The target was a MORN repeat variant from Streptomyces: MRIDYEDSYLDDDMRVHYEDELFTGEVVHRDNAGRVIAEISYVEGVPSGPQAEWYSDGTKKNEGQATFGLAVGDWRKWHPNGQLAEHSVFSPQGRRTHRRRWDKDGNLTEDKSFAS

The starting binder was a nanobody, numbered sequentially along its chain: EVQLVESGGRLVRTGGSLRLSCAASGFSISDFEMGWFRQAPGKEREVVAAINPFRGTTWHADSVKGRFTISRDNAKNTVYLQMNSLKPEDTAVYYCFAKAFFVSLGERLAYWGQGTQVTVSS

The two are predicted to dock like this:
């Protein structure tokens, strides 16, 4: 099920509800022109599953996965010109273990490992 | 060094008004869902208002709707809660929060400050 965030509400634990129930499905966020600029998957009101963000022209900005509110696996961000800007790896426990960054010309500017 | 610092809480009489401020540093409030929750002694916390980072639209809990108004000033990196027609049951510590929609934005999904006490006397 796919809903607009504006049709949902937060409970006291900051979980997403739709029609008085904890929401499972995809929530979309729109810019002022009505274009979808983010899509976030939820399970029982908690971020879980795919997440994606787009620039207003429809090019990808941010993408990855969540499990029960934690970032897991590969996460990628792109510059507006489509060049990969960041690649991060997260452990199953939601801890960043590696990050690479590139500038808009594709030059590597960071390559860092994080202690677990 | 994400910080949220609430201010403006004080003692007011029933029917009075109060404006709370939340100054953020270490991140841009335009990237987060900002909001307020409150907690009174012996009670569970209650989210009272939030503002969406993408469109700037607001949400208010039924318990405060029509009386409280959340707003933000992105240039000052500050969020406000205007509280009107205050009642004794509004007495609580009020916390500003920042919630990440994208779990990769930080090491935590949510941040909040130390809170500011609001006391509404009869």
């Amino acid at each position: 099920m796919r809903i607009d965030y504006e049709d949902s509400y937060l409970d006291d634990d900051m979980r997403v509800h739709y029609e008085d129930e904890l929401f499972t499905g995809e929530v979309v966020h729109r810019d002022n022109a009505g274009r979808v600029i983010a899509e976030i998957s939820y399970v029982e009101g908690v971020p879980s599953g795919p997440q994606a963000e787009w620039y207003s022209d429809g090019t990808k900005k941010n993408e990855g996965q969540a499990t029960f509110g934690l970032a897991v696996g590969d996460w990628r961000k792109w510059h507006p010109n489509g060049q990969l800007a960041e690649h991060s790896v997260f452990s199953p426990q939601g801890r960043r273990t590696h990050r690479r960054r590139w500038d808009k010309d594709g030059n590597l500017t960071e390559d860092k490992s994080f202690a677990s | 060094e994400v910080q949220l610092v609430e201010s403006g809480g004080r003692l007011v009489r029933t029917g009075g008004s109060l404006r709370l401020s939340c100054a953020a540093s270490g991140f841009s409030i335009s990237d987060f869902e900002m909001g307020w929750f409150r907690q009174a002694p012996g009670k569970e916390r209650e989210v009272v208002a939030a503002i969406n980072p993408f469109r700037g639209t607001t949400w208010h809990a039924d318990s405060v709707k029509g009386r409280f108004t959340i707003s933000r000033d992105n240039a000052k990196n500050t969020v406000y809660l205007q509280m009107n027609s205050l009642k004794p049951e509004d007495t609580a510590v009020y916390y500003c929060f920042a919630k990440a929609f994208f779990v990769s934005l930080g090491e935590r999904l949510a941040y909040w400050g130390q809170g500011t006490q609001v006391t509404v006397s009869s």

All structures and outcomes below were computed, and none was measured by experiment.

The first step was F54Q, in CDR2 of the binder. Binding-wise, the variant was predicted to be impaired. F54 had rested against target H29 and I37, whereas the glutamine variant could not be placed on the target with confidence. A polar amide was probably a poor substitute for a nonpolar group at this patch. The starting design remained the incumbent.

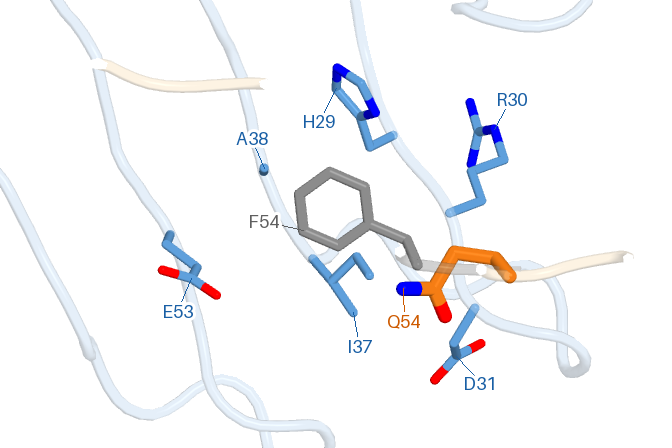
F54Q near target H29, I37 and A38, with the old side chain in gray, the new one in orange and target residues in blue. Only one of the repeated predictions is pictured each time, with dashes for its possible hydrogen bonds; some don't hold up in repeat predictions, and the text doesn't count them.

F101L, in CDR3, improved predicted binding. F101 had contacted target Y5, H29 and I40 and made a backbone hydrogen bond to target Q51. Leucine retained only the H29 contact, but binder N52 now met target Y5, and binder F102 reached target W75. The smaller hydrophobic side chain may have let its neighbors settle more favorably, outweighing its own lost contacts. This variant became the incumbent.

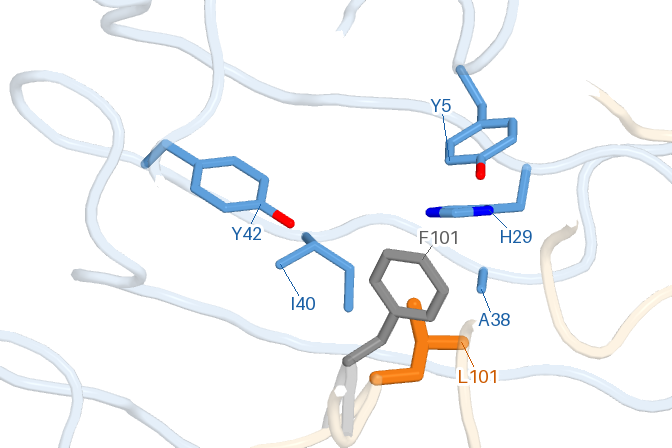
F101L beside target Y5, H29 and I40.

For F54W/S104E, spanning CDR2 and CDR3, the predicted outcome was a loss of affinity. Tryptophan stayed against target H29 and I37 but lost the contact that F54 made with target A38 in the incumbent. Glutamate remained against target W75 and F90, and exchanged the serine's backbone hydrogen bond to target R96 for a hydrogen bond to target N62 and a salt bridge with target K77. New polar interactions need not repay the cost of stripping water from a charge, although either swap could have caused the loss. Neither was kept.

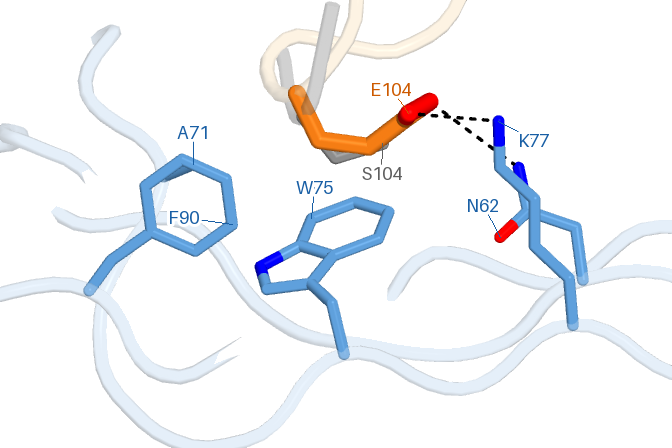
S104E among target N62, W75, K77 and F90.

The F97A variant, altered at the base of CDR3, was severely impaired in modelled binding. F97 had covered target L10 and M14, and with alanine no reliable binding arrangement emerged. A methyl group presumably could not reach across these hydrophobic side chains as the ring did. F97 was retained.

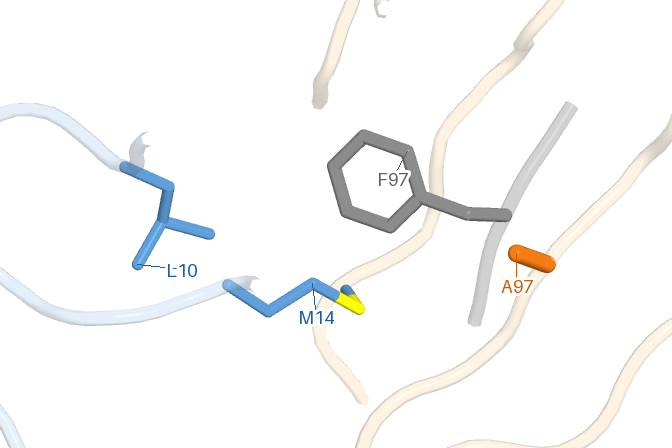
F97A with target L10 and M14.

L101V/L105T, both in CDR3, had essentially no effect on predicted binding. Valine touched target I40 where leucine had touched target H29, and binder F102 lost its contact with target W75. Position 105 had no consistent partner as either leucine or threonine. The result suggested that position 101 could accommodate another aliphatic residue, and the incumbent stood.

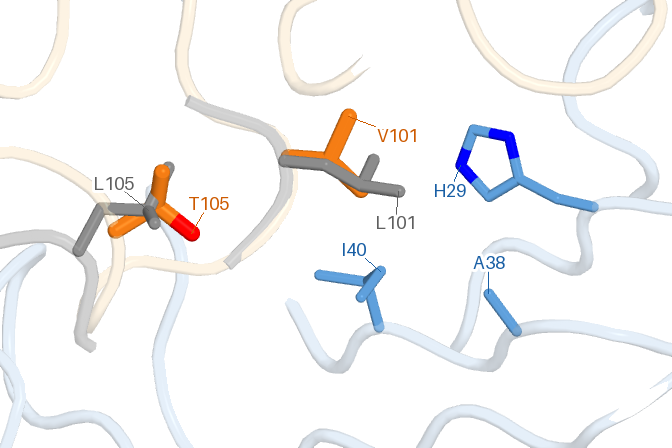
L101V/L105T with target H29, A38 and I40.

For E33F/F102E, in CDR1 and CDR3, the prediction was a large loss of affinity. Binder E33 had hydrogen-bonded to target Y5 and lain against Y5 and L10, while binder F102 had spread over target A38, I40, Q51, A52, E53 and W75. The variant gave no dependable model of the complex. Phenylalanine could not supply the side-chain hydrogen bond at 33, and glutamate at 102 would bring a negative charge onto a partly nonpolar surface beside target E53. Either defect might have sufficed, and both swaps were dropped.

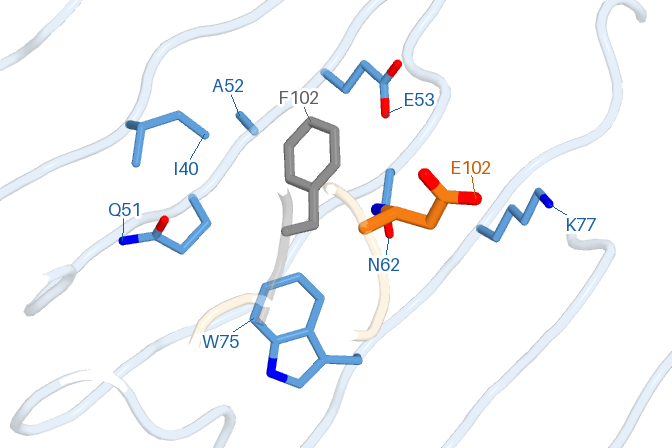
F102E near target I40, Q51, E53 and W75.

In computed binding, the R55T/F97T variant was impaired. In CDR2, R55 had only grazed target N32, whereas threonine contacted target D31 and formed a backbone hydrogen bond to N32. T97 did not maintain the ring's contacts with target L10 and M14. Binder framework residue R45 also lost its hydrogen bond to the target D12 backbone and its salt bridge with target D13, and binder N52 left target Y5. Given F97A, removal of the ring was the likelier cause, though this step did not isolate it. The pair was not carried forward.

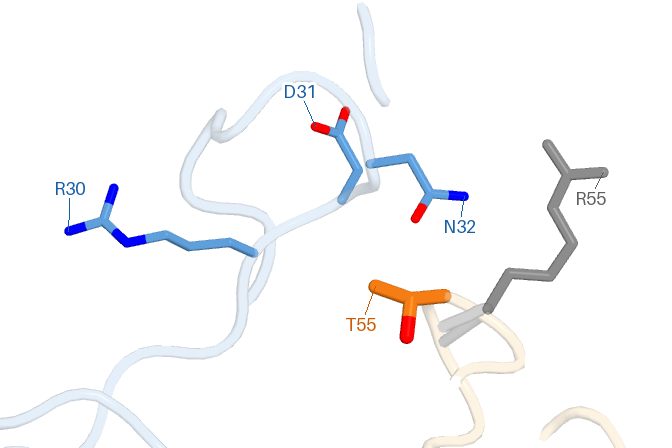
R55T alongside target R30, D31 and N32.

K99R/L101M, within CDR3, left predicted binding about the same. K99 had lain along target L10 and M14 and hydrogen-bonded to the M14 backbone, while arginine kept only the L10 contact. Methionine at 101 met target I40 in place of H29, as valine had. Both swaps preserved the character of the side chain, one cationic and one hydrophobic, which may explain the tolerance. The incumbent was unchanged.

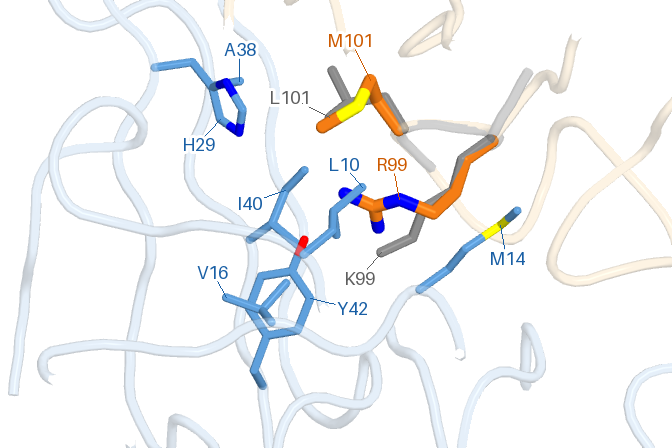
K99R/L101M with target L10, M14, H29 and I40.

For K99V/S104F, also in CDR3, the expected outcome was a steep fall in affinity. The variant had no well-defined placement, so its contacts could not be compared. Valine lacked the reach and the amine with which K99 had bonded to the target M14 backbone, and phenylalanine may have crowded target W75 and F90, where serine had fitted. These contributions could not be separated, and neither swap was adopted.

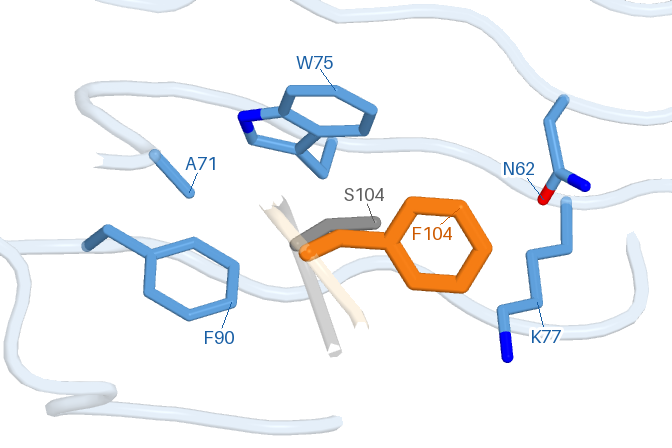
S104F near target A71, W75 and F90.

Binding-wise, the S104G variant was predicted to be roughly unchanged. Glycine gave up the contacts with target W75 and F90 but preserved the backbone hydrogen bond to target R96. Binder T57 gained a hydrogen bond to target E6 and binder L105 met target K77, while binder F102 drew away from target Q51 and A52. The serine side chain thus appeared dispensable in this background, but its removal brought no advantage and S104 stayed.

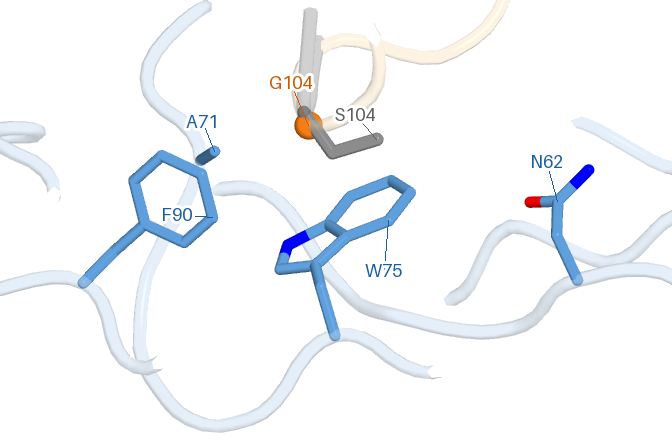
S104G with target N62, A71, W75 and F90.

F54L/W59L, both in CDR2, strengthened modelled binding. L54 kept nonpolar contact with target H29 and I37, though not with A38. W59 had no persistent partner in the incumbent, whereas L59 settled against target Y5 and E6. Binder V47 also gained target D11, and binder F102 lost target A52 and W75. The new packing at 59 was a plausible source of the gain, but neither swap was tested alone. Both joined F101L in the new incumbent.

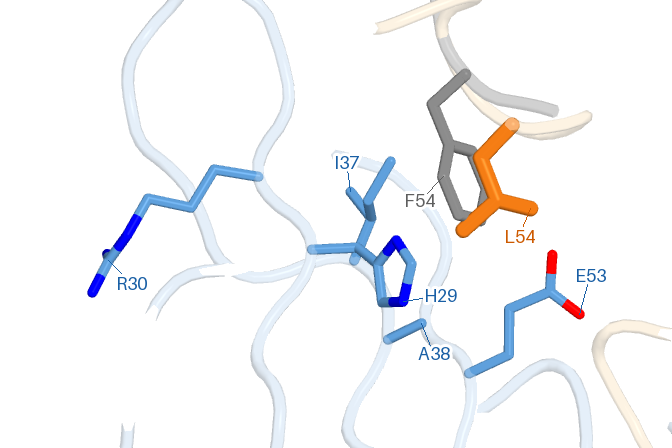
F54L beside target H29, I37 and A38.

For R55L, the prediction was no appreciable change in affinity. In this incumbent, R55 hydrogen-bonded to the target R30 backbone and to target N32, and leaned on target D31. Leucine touched target D31 and I37 without those bonds, and binder K99 lost contact with target L10. Nonpolar packing apparently made up for what the arginine had offered. The swap was not retained.

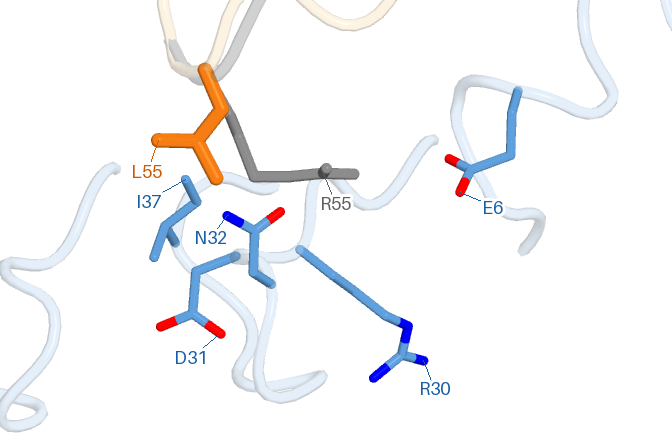
R55L near target R30, D31, N32 and I37.

The L59F/F102S variant was strongly impaired in predicted binding. L59 had contacted target Y5 and E6, and F102 had covered target I40, Q51 and E53, but the variant yielded no trustworthy complex. Serine would leave most of the latter surface uncovered. This step and E33F/F102E both pointed to a need for the ring at 102, although each included another swap, and phenylalanine may also have fitted poorly at 59. The incumbent stood.

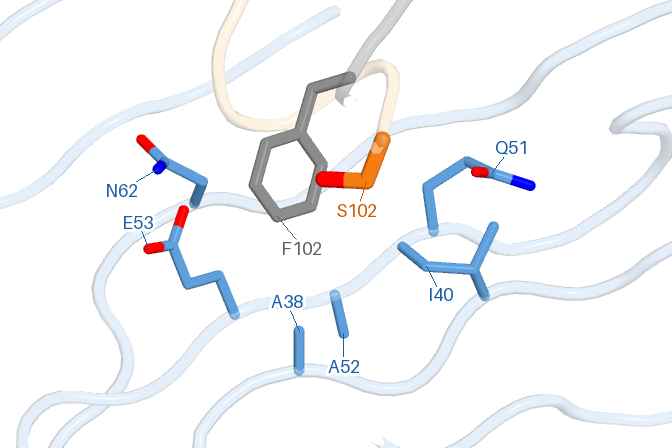
F102S with target I40, Q51 and E53.

R55T, this time alone, improved computed binding. Threonine gave up the arginine's hydrogen bonds to target R30 and N32 and its contact with D31, and merely brushed target R30 and I37. Contacts also lapsed between binder V47 and target D11, binder L54 and target I37, and binder A110 and target M14. The contacts therefore did not explain the gain. The result did support F97T as the harmful member of the earlier pair, albeit in a different background. R55T entered the incumbent.

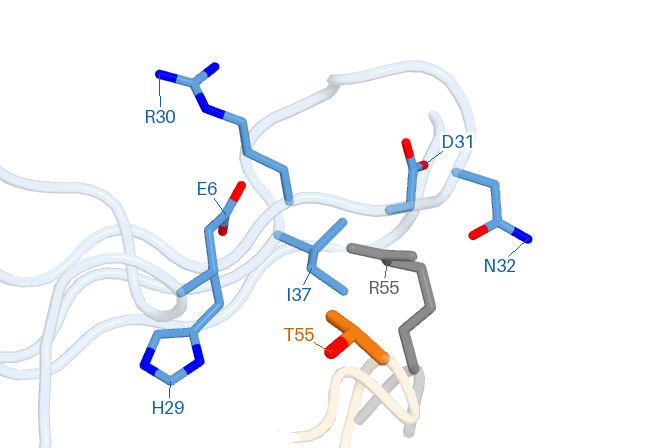
R55T among target R30, D31, N32 and I37.

For E33R/L59S, in CDR1 and CDR2, the predicted outcome was a large loss of affinity. Arginine preserved the hydrogen bond and packing with target Y5 and also reached target L10. Serine lost the leucine's hold on target Y5 and E6, and binder T57 left Y5 as well. Renewed contacts of binder L54 with target I37 and binder F102 with target W75 did not compensate. Thinner packing around Y5, the charge reversal at 33, or both may have been responsible, and the pair was discarded.

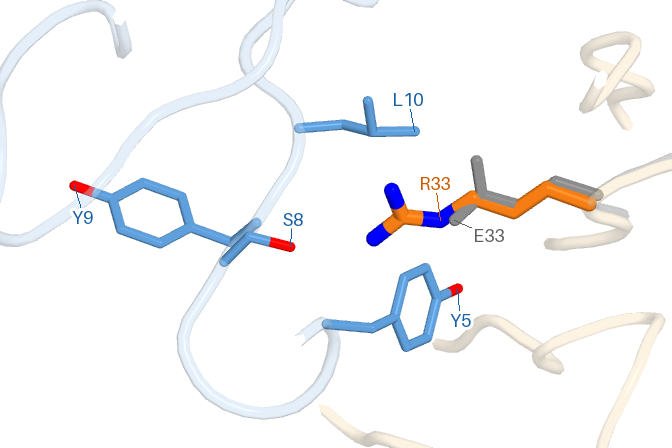
E33R beside target Y5, S8, Y9 and L10.

In modelled binding, the F102Y/S104G variant was greatly impaired. Tyrosine kept target Q51 but moved from target I40 and E53 to N62 and W75, hydrogen-bonding to N62. G104 only skimmed target A71, W75, F90 and R96, without the backbone bond to R96. The nanobody shifted on the target, separating binder T57 from target Y5 and binder L59 from target E6, and breaking the bond from binder K99 to the target M14 backbone. Because S104G alone had been neutral in an earlier incumbent, the added hydroxyl was the stronger suspect, perhaps aided by a more flexible loop. Neither swap was kept.

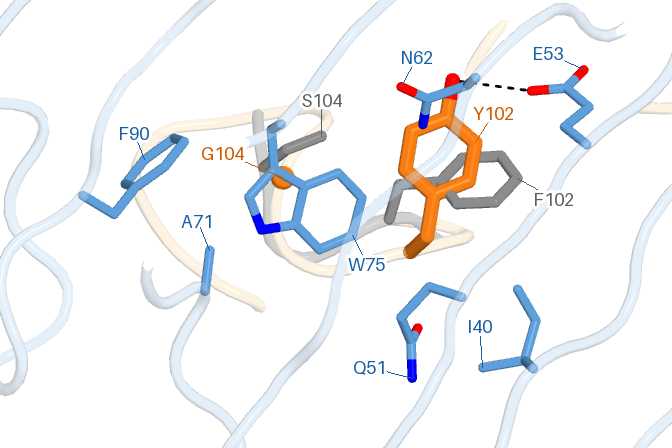
F102Y/S104G with target I40, Q51, E53, N62, W75 and F90.

K99W weakened predicted binding. Tryptophan spread over target L10, D11, D12 and M14 but lacked the lysine's hydrogen bond to the M14 backbone. Binder E33 gained target L10 and binder A110 gained target M14, while binder F97 lost both. The bulky indole seemed to have won its contacts at the expense of an important neighbor. K99 was retained.

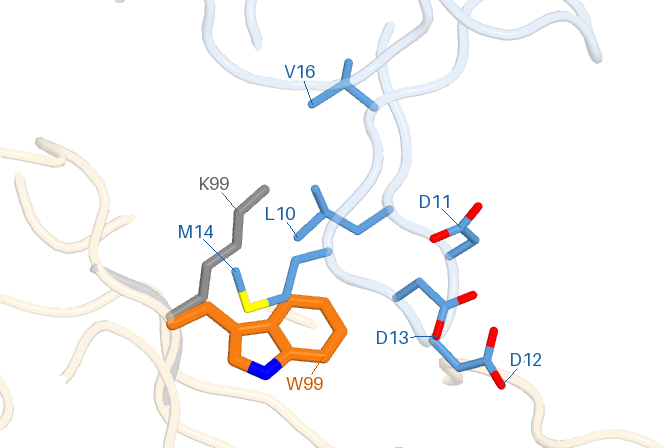
K99W alongside target L10, D11, D12 and M14.

For S104V, the computed outcome was reduced affinity. Valine still touched target W75 and F90, but the backbone hydrogen bond to target R96 disappeared, and new contacts from binder framework residues F37 and V47 to target M14 did not offset the change. Glycine alone had kept that bond and been tolerated, so the branched side chain may have disturbed a backbone geometry that mattered more than the local packing. S104 was kept.

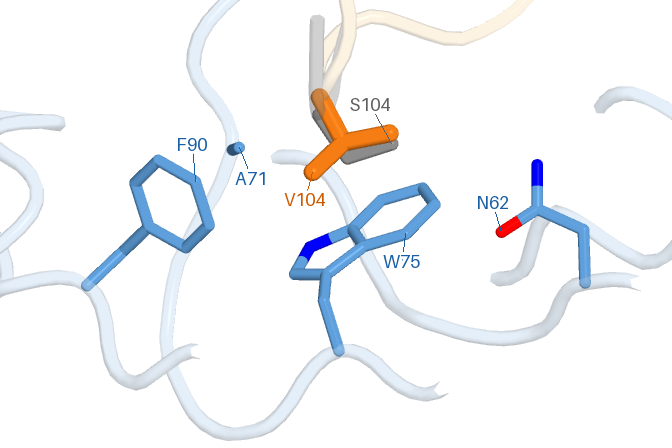
S104V near target N62, A71, W75 and F90.

The best design overall carried F54L/R55T/W59L/F101L and ranked far above the start in predicted binding, with a confidently modelled interface. Its sequence was: EVQLVESGGRLVRTGGSLRLSCAASGFSISDFEMGWFRQAPGKEREVVAAINPLTGTTLHADSVKGRFTISRDNAKNTVYLQMNSLKPEDTAVYYCFAKALFVSLGERLAYWGQGTQVTVSS

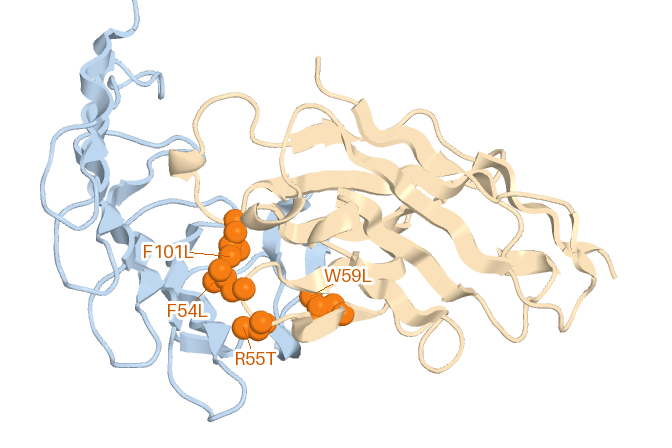
The final complex, with the target in pale blue, the binder in pale orange and side chains that differ from the start as orange spheres.

Taken together, the predictions favored a binder that met this target with a largely hydrophobic CDR3. They preferred phenylalanine at 97, over target L10 and M14, and probably at 102, over target I40, Q51 and E53. Leucine did better than phenylalanine at 101, beside target H29 and I40, and valine and methionine were tolerated there in paired swaps. Position 99 suited a long cationic residue, with lysine bonding to the target M14 backbone, and position 104 suited a small one that preserved the backbone bond to target R96. Binder V103, lodged among target P47, Q51, A66, L70, A71 and W75, and binder R45, paired with target D12 and D13, also carried the interface but were never varied.

In the other loops, the predictions favored surrounding target Y5 with a hydrogen bond from binder E33 and packing from binder N52, T57 and L59, together with leucine at 54 near target H29 and threonine at 55. They disfavored glutamine at 54, truncation at 97, tryptophan at 99 and valine at 104. On the weaker evidence of paired swaps, they also argued against polar or hydroxyl-bearing replacements at 102, large residues at 104, and replacing E33 or L59. Added bulk or an extra polar contact was no guarantee of better predicted binding, particularly where it displaced existing packing or a backbone hydrogen bond.